User: The target is a DUF86 domain-containing protein from the Parcubacteria group, and the binder is a 74-residue minibinder.

Target sequence: MKDNNVYIDLIIAACKKISEYITGLDESAFLKQSIVQSAVLMQLQIVGEIAKKLDEKTTSKIDAPWKMIVGLRNLISHDYFALELGTIWKIAAADIPDLEEKLHAYLKTLGTSYVPPFGDTTPLME

Starting binder: SREELIRKKAKKKGLPENLANLAVASGSVAEKEPDFAELVASEEDVKEFLVFMNGGVTDEQAKKFYEILKELAQ

Folding the sequences together gives this model.
């Protein structure tokens, strides 16, 4: 109900962090780096938690797999040990860049009156 | 155990190990999270979920996965 565009910016920031964490890695390297795995899982949970806050008006205008994103957060939160890291890699390397692109496209449809926070960072909500 | 039951059902139906592991996790989460239970509430929903999580599944695999979760919900 609050400003859903702020939530979109927060999701974009999490997507950018995931992309930064895996930059220069392939799947084999990702599977060997537990710190990177944990960082990616943390950001994926943040994406899903914020996605739950979006209203239907906003999600209906963005062709993204919102139910799957929220469902992934539920799986990670409750039973991440059952998730294959190869699946996490595919989500991080392919689905996250696709989501970020769709979110940027959505924000562009809002015109010049919306200016995201400076740089790559969005303030964390407290 | 419930995990052992799910794995036996998955093996009998010929599901690969990665889908069996996901079925175990999905069954556990669906009991605890209503939002997730809705995500796997129909064969069509399960197929979309499995495409997202596994990258590609046959209609038959999606049906078998759904049947396992449906049987456990009874």
């Amino acid at each position: 109900m609050k400003d859903n565009n702020v939530y979109i910016d927060l999701i974009i920031a999490a997507c950018k962090k995931i992309s930064e964490y895996i930059t220069g890695l392939d799947e084999s390297a990702f599977l060997k780096q537990s710190i990177v795995q944990s960082a990616v899982l943390m950001q994926l949970q943040i994406v899903g938690e914020i996605a739950k806050k979006l209203d239907e008006k906003t999600t209906s205008k963005i062709d993204a797999p919102w139910k799957m994103i929220v469902g992934l957060r539920n799986l990670i939160s409750h039973d991440y040990f059952a998730l294959e890291l190869g699946t996490i890699w595919k989500i991080a390397a392919a689905d996250i860049p696709d989501l970020e692109e769709k979110l940027h496209a959505y924000l562009k449809t809002l015109g010049t009156s919306y200016v995201p926070p400076f740089g790559d960072t969005t303030p964390l909500m407290e | 155990s419930r995990e052992e039951l799910i794995r036996k059902k998955a093996k009998k139906k010929g599901l690969p190990e990665n889908l069996a592991n996901l079925a175990v996790a999905s069954g556990s989460v669906a009991e605890k999270e209503p939002d997730f239970a809705e995500l796997v509430a129909s064969e069509e929903d399960v197929k979309e979920f499995l495409v997202f999580m596994n990258g590609g599944v046959t209609d038959e695999q999606a049906k078998k996965f759904y049947e396992i979760l449906k049987e456990l919900a009874q």

Where do they meet?

Model: The site is mostly helical. Binder F36, L39, F49, F52 and M53 cover a largely nonpolar patch around target M68, G71, L72, L75 and I91. Binder V29, E33 and D35 reach a polar border that includes target K52, N74 and H78. All structures here, and every gain, loss or lack of change, are computed rather than measured.

User: What does N21S/F36H do? Binder N21, in helix 2, grazes target A82, while F36, in helix 3, rests on target G71 and L75.

Model: This variant is far inferior to the start by the score, and no reliable binding geometry emerges. A polar histidine may suit the nonpolar patch poorly, but the two swaps cannot be separated here.

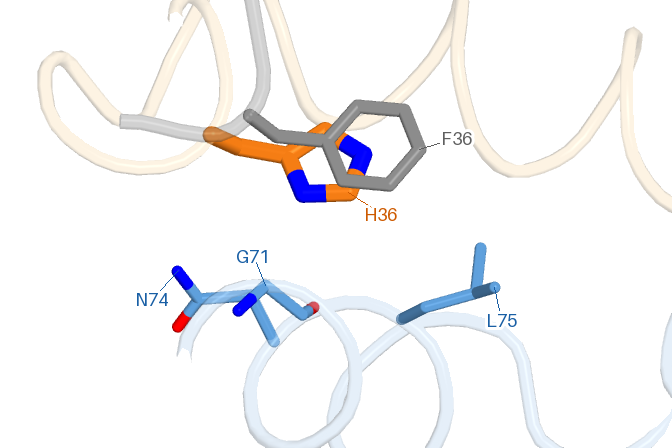
F36H beside target G71, N74 and L75, with the old side chain gray, the new one orange and target residues blue. These views use one predicted model apiece and draw its polar contacts as dashes; a bond that most other predictions lack is treated as absent in the text.

User: And K32E? That helix 2 lysine just brushes target H78.

Model: It underperforms badly in silico, so the start remains the current lead. The binder has no dependable placement. Charge reversal near binder E33 and D35 may be unfavorable, since the faint contact alone explains little.

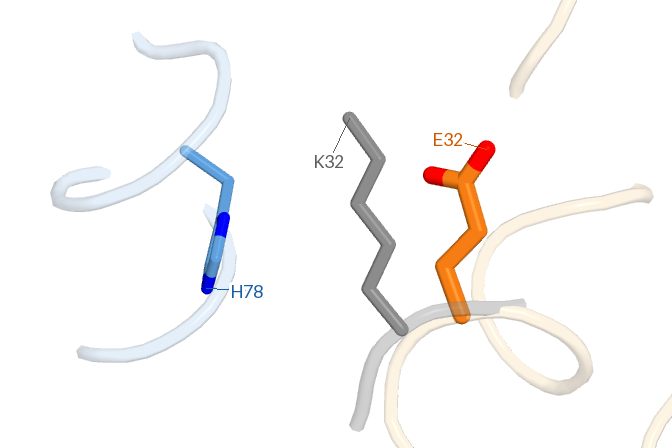
K32E near target H78, with the variant laid onto the earlier design's pose.

User: What about F52W, in helix 4? The phenylalanine lies against target M68, L72 and I91.

Model: The swap is predicted to be advantageous, and this variant becomes the current lead. Tryptophan keeps those contacts and adds a backbone hydrogen bond with target K90, while binder E48 now meets target M68. The indole plausibly helps by combining a broad nonpolar face with a hydrogen bond donor.

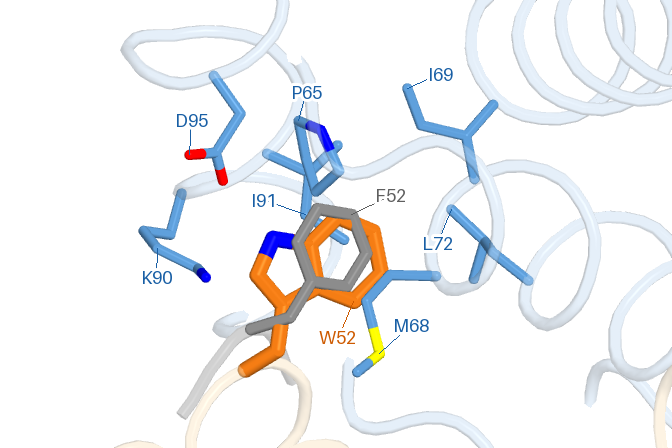
F52W among target P65, M68, I69, L72, K90, I91 and D95.

User: With W52 in the binder, how does K32E fare? The lysine still only skims target H78.

Model: It is expected to reduce affinity sharply. Again no trustworthy pose emerges, which suggests that tryptophan cannot offset the cost of glutamate here.

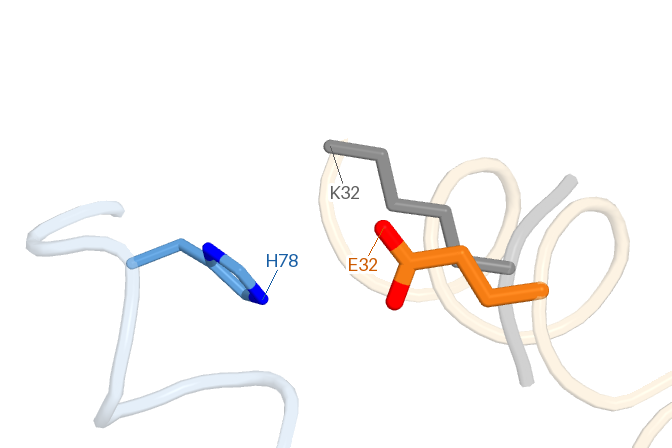
K32E beside target H78.

User: Binder M53, in helix 4, touches target L72 and L75 and has a backbone hydrogen bond with target T87. What does M53N do?

Model: The prediction is that it is severely damaging. The backbone bond survives, but the nonpolar contacts disappear. Binder E33 also loses target N74 and H78, and binder D35 loses its hydrogen bond to N74. Asparagine is probably too short and polar to cover the leucines.

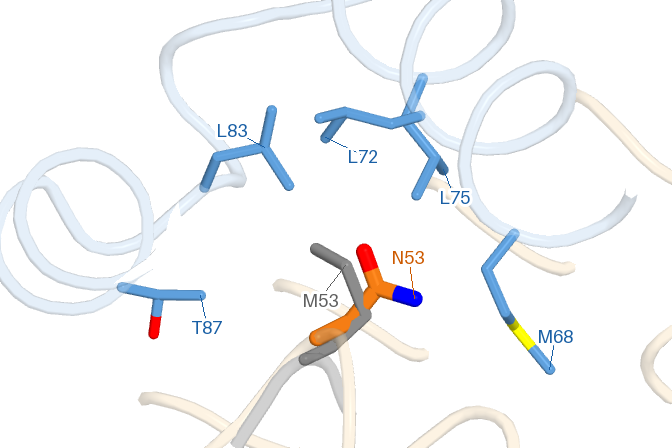
M53N with target M68, L72, L75, L83 and T87.

User: How about L39I? This helix 3 leucine sits against target K67 and M68.

Model: It is inferior to the current lead by the score. Isoleucine contacts target V70 instead. Branching closer to the backbone may redirect the side chain, even though its size and nonpolar character stay the same.

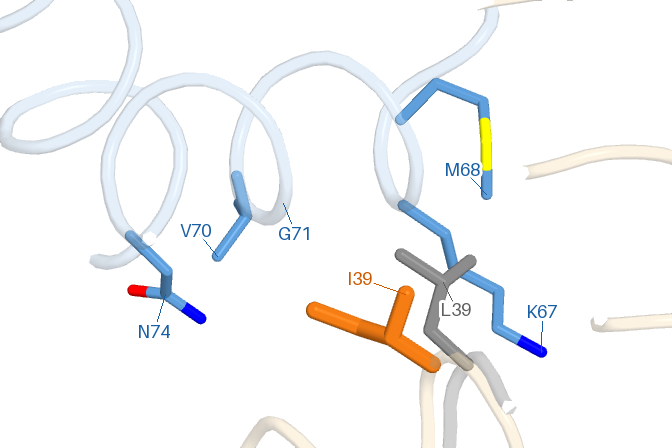
L39I with target K67, M68, V70, G71 and N74.

User: Binder V29, in helix 2, nestles against target N74, L75 and H78. What happens with V29D?

Model: A large reduction in affinity is expected, and the binder cannot be placed with confidence. Burying a charge against target L75 probably costs aspartate its water without offering enough in return.

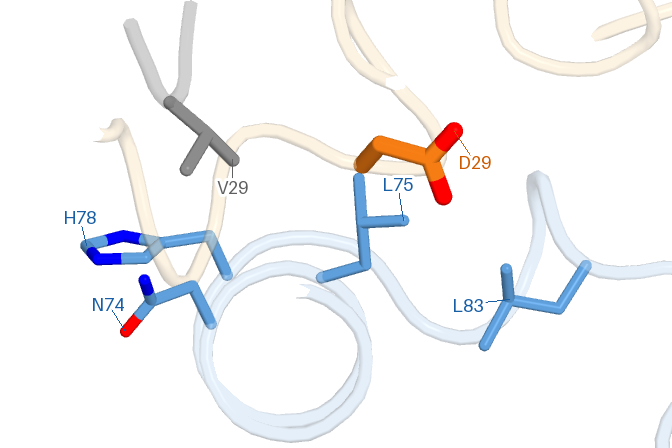
V29D laid onto the earlier design's pose, with target N74, L75, H78 and L83.

User: What of L39E/M53F? Binder L39 contacts target K67 and M68, and binder M53 meets target L72, L75 and T87.

Model: The pair heavily underperforms in silico. The glutamate hydrogen bonds to target N74, the phenylalanine spreads over target M68, G71, L72, L75 and L83, and binder W52 reaches target P65. However, binder F36 loses target G71 and L75, and binder D35 loses its bond to N74. The new contacts may displace more useful ones, though neither swap can be blamed alone.

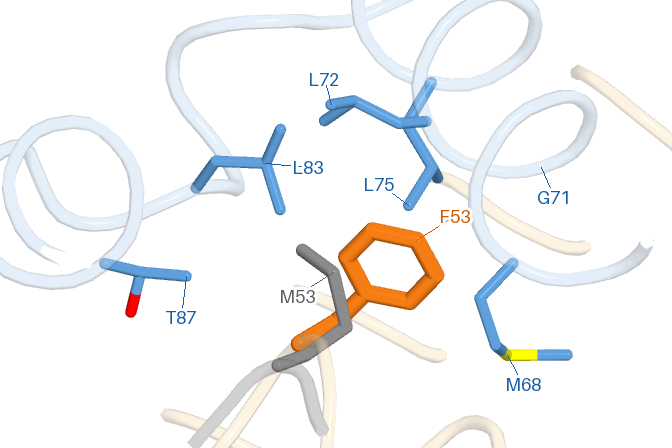
M53F among target M68, G71, L72, L75, L83 and T87.

User: And N21K, where the binder's asparagine has only a glancing contact with target A82?

Model: This variant outperforms the current lead in silico and replaces it, carrying N21K/F52W forward. Lysine also only grazes A82, so contacts do not explain the gain. Its greater tendency to form helices might contribute.

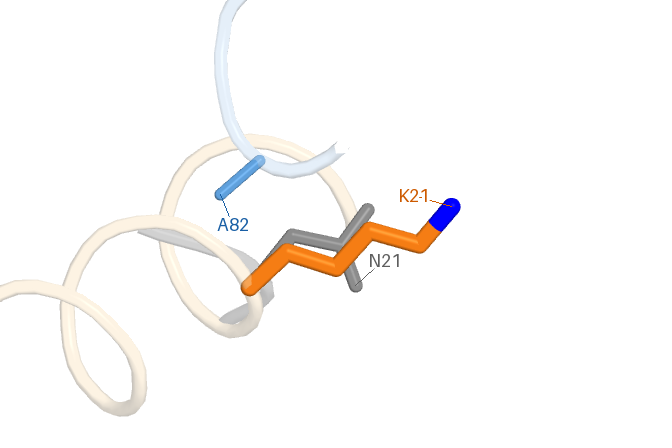
N21K beside target A82.

User: Binder W52 covers target M68, L72 and I91 and has the backbone bond with K90. What does W52Q give?

Model: It is predicted to be tolerated, with about the same result, and the current lead keeps tryptophan. Glutamine retains only target M68, while binder M53 gains target M68 and L83. That repacking may compensate for the missing ring.

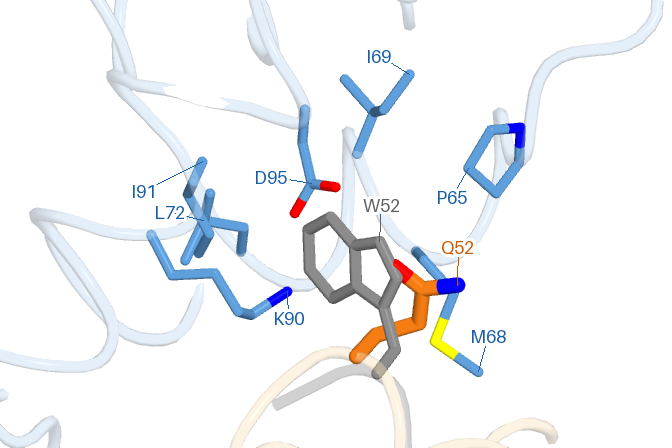
W52Q among target P65, M68, I69, L72, K90, I91 and D95.

User: What about V46I/L72V, in binder helices 4 and 5? Neither original residue has a lasting target contact.

Model: The variant is superior by the score, so both swaps join the current lead. Neither new residue engages the target steadily. Elsewhere, binder K32 settles on target H78, binder F36 adds target N74, and binder D45 forms a salt bridge with target K67. Binder L39 loses target M68, and binder M53 loses target L72. Altered packing within the binder may adjust its binding face, but neither swap can take individual credit.

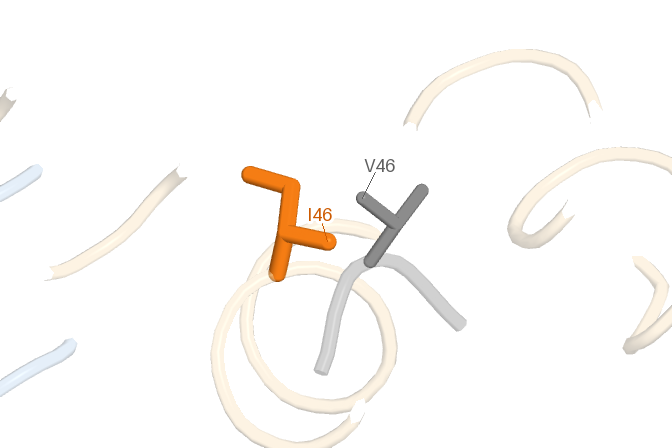
V46I, with no target residue close enough to draw.

User: How does K21L/E33W do? Binder K21 brushes target F81 and A82. Binder E33, in a loop, forms salt bridges with target K52 and R73, lies against N74 and H78, and hydrogen bonds to H78.

Model: Together they are predicted to be highly damaging, leaving no credible pose. Replacing the glutamate's charge pairing with a bulky ring is a plausible cause, although K21L may contribute.

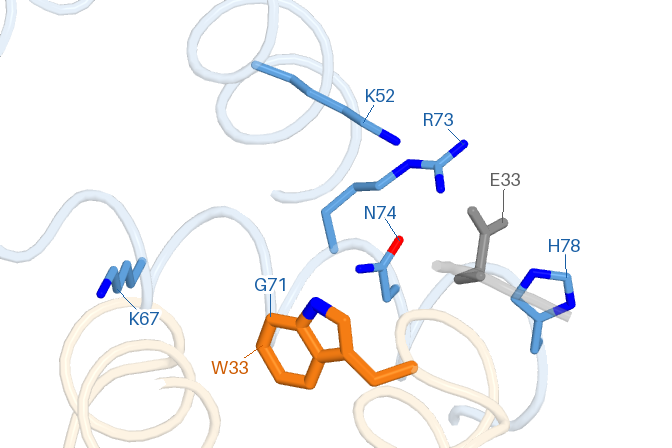
E33W laid onto the earlier design's pose, with target K52, K67, G71, R73, N74 and H78.

User: And M53P? The methionine now rests on target L75 and T87, keeping its backbone bond with T87.

Model: By the score it is far inferior. Proline touches target T87 and K90, without the L75 contact or the bond. Binder E33, L39 and E48 gain contacts, but binder N18 loses target E84 and binder A25 loses target D79. Proline probably distorts helix 4 as well as uncovering the leucine.

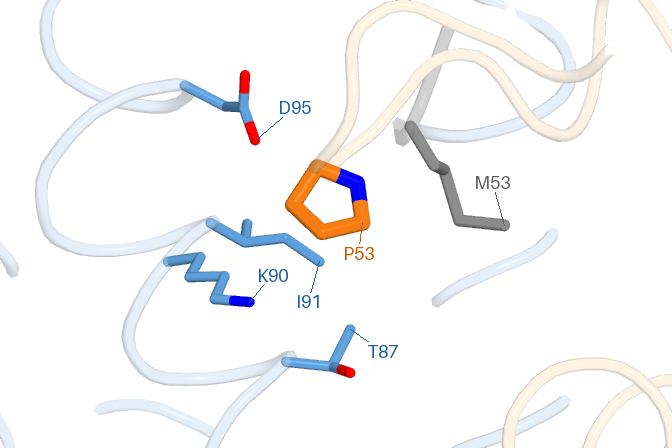
M53P with target T87, K90, I91 and D95, the old binder laid onto the new pose.

User: What does F36H do alone? The phenylalanine currently lies over target G71, N74 and L75.

Model: It is expected to reduce affinity greatly. Histidine makes no stable target contact, the pose shifts, and binder N18, L22 and A25 lose interactions with target E84, L75 and D79, respectively. Glycine's lack of a side chain leaves a flat surface that likely favors a nonpolar ring.

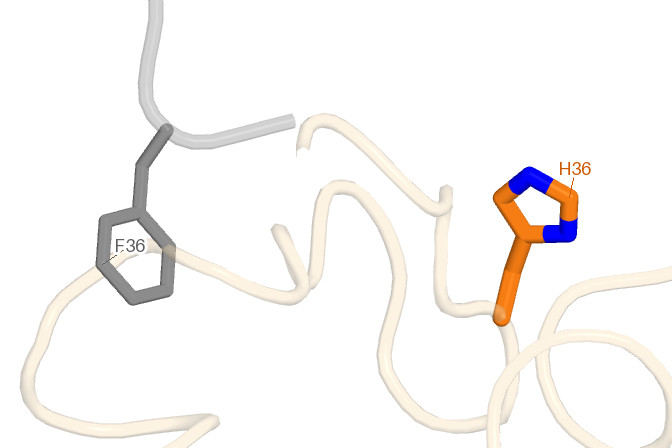
F36H with the old binder laid onto the new pose and no target residue close enough to draw.

User: Binder A25, in helix 2, touches target D79, and binder E48, in helix 4, touches target M68. How does A25M/E48Y fare?

Model: It underperforms the current lead in silico. Methionine reaches target L75, A82 and L83, and tyrosine stays on M68. Meanwhile, binder L22 loses target L75, binder K32 loses target H78, and binder E33 loses its hydrogen bond to H78. Added bulk from either swap may unsettle the neighboring contacts.

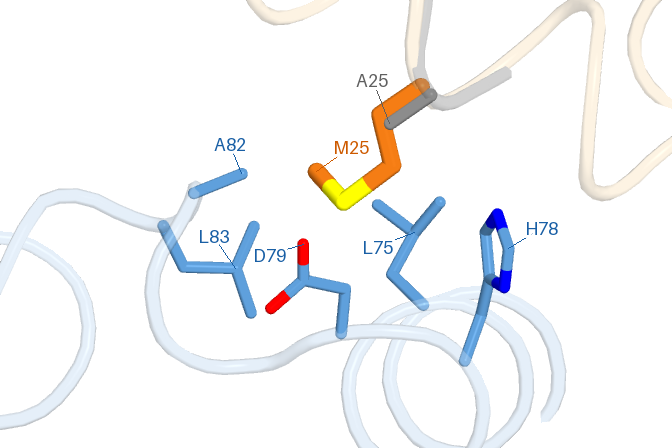
A25M with target L75, H78, D79, A82 and L83.

User: What about W52Y? The tryptophan now spans target M68, I69, L72, I91 and D95, with the backbone bond to K90.

Model: This swap is predicted to be very damaging. Tyrosine keeps that bond and target M68, L72 and I91, and adds P65, but gives up I69 and D95. Binder M53 gains target L72 as binder F49 loses it, and binder N18 and L22 lose interactions too. The hydrogen bond seems insufficient by itself, and the wider rearrangement may matter more.

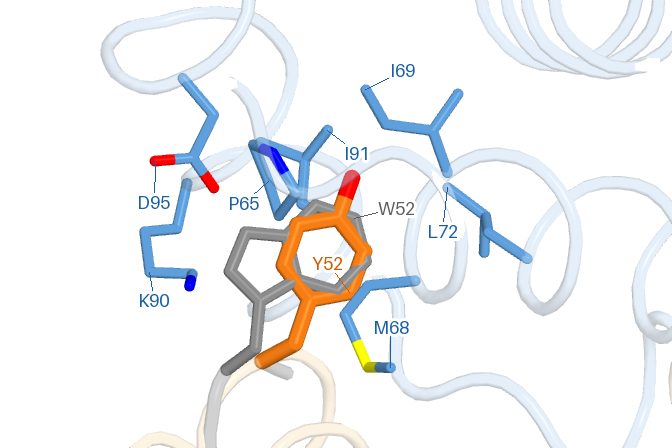
W52Y among target P65, M68, I69, L72, K90, I91 and D95.

User: And G56D, at a binder loop position with no persistent target contact?

Model: It is about level by the score, and the current lead keeps glycine. Aspartate also stays clear of the target, probably leaving its charge in water.

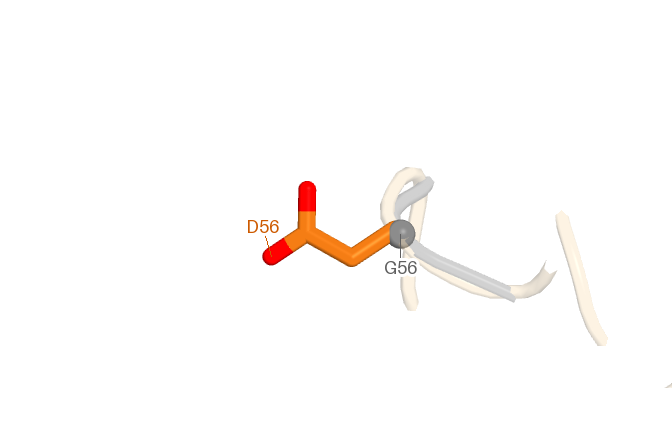
G56D, with no target residue close enough to draw.

User: What does W52L do, given the tryptophan's contacts with target M68, I69, L72, K90, I91 and D95?

Model: Leucine is expected to reduce affinity. It keeps only target M68 and I91. Binder L39 and D45 gain target M68 and binder M53 gains target L72, but binder N18 and L22 lose target E84 and L75. Reduced coverage may contribute, yet size alone cannot explain this position, since glutamine is tolerated in an earlier lead.

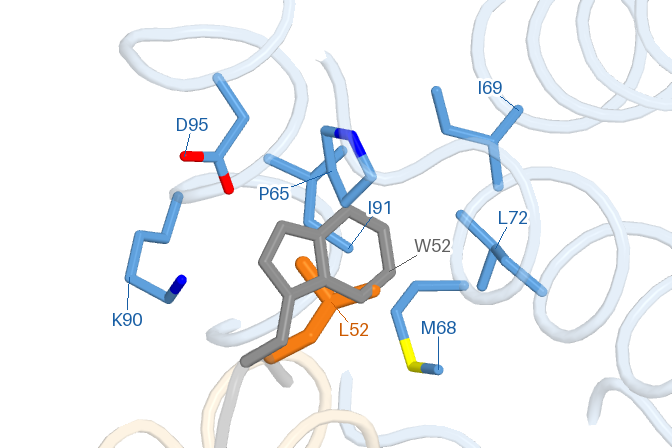
W52L among target P65, M68, I69, L72, K90, I91 and D95.

User: Which design is best overall?

Model: The N21K/V46I/F52W/L72V variant, which is far superior to the start by the score and has a confidently predicted interface.

Its sequence: SREELIRKKAKKKGLPENLAKLAVASGSVAEKEPDFAELVASEEDIKEFLVWMNGGVTDEQAKKFYEILKEVAQ

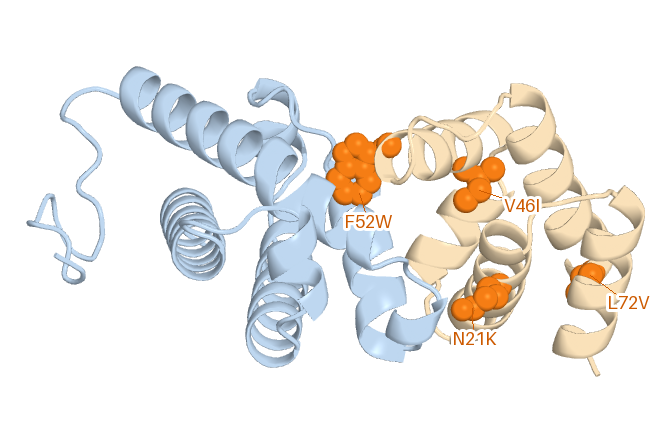
The final complex, with the target pale blue, the binder pale orange and side chains that differ from the start as orange spheres.

User: What does this target want from a binder?

Model: The predictions favor nonpolar cover over target M68, G71, L72, L75 and I91. On the binder, that means a compact valine at 29, phenylalanines at 36 and 49, tryptophan at 52 and a flexible methionine at 53. Around that core they favor complementary polar groups: binder E33 with target K52, R73 and H78, binder D35 with target K52 and N74, binder D45 with target K67, and binder N18 with target E84. Binder K21 and the I46/V72 pair are also favored despite little or no direct contact.

They disfavor aspartate at binder position 29, glutamate at 32, histidine at 36, and asparagine or proline at 53. Even similar side chains, as in L39I and W52Y, fare worse, so each swap is best judged by what it does to the whole interface.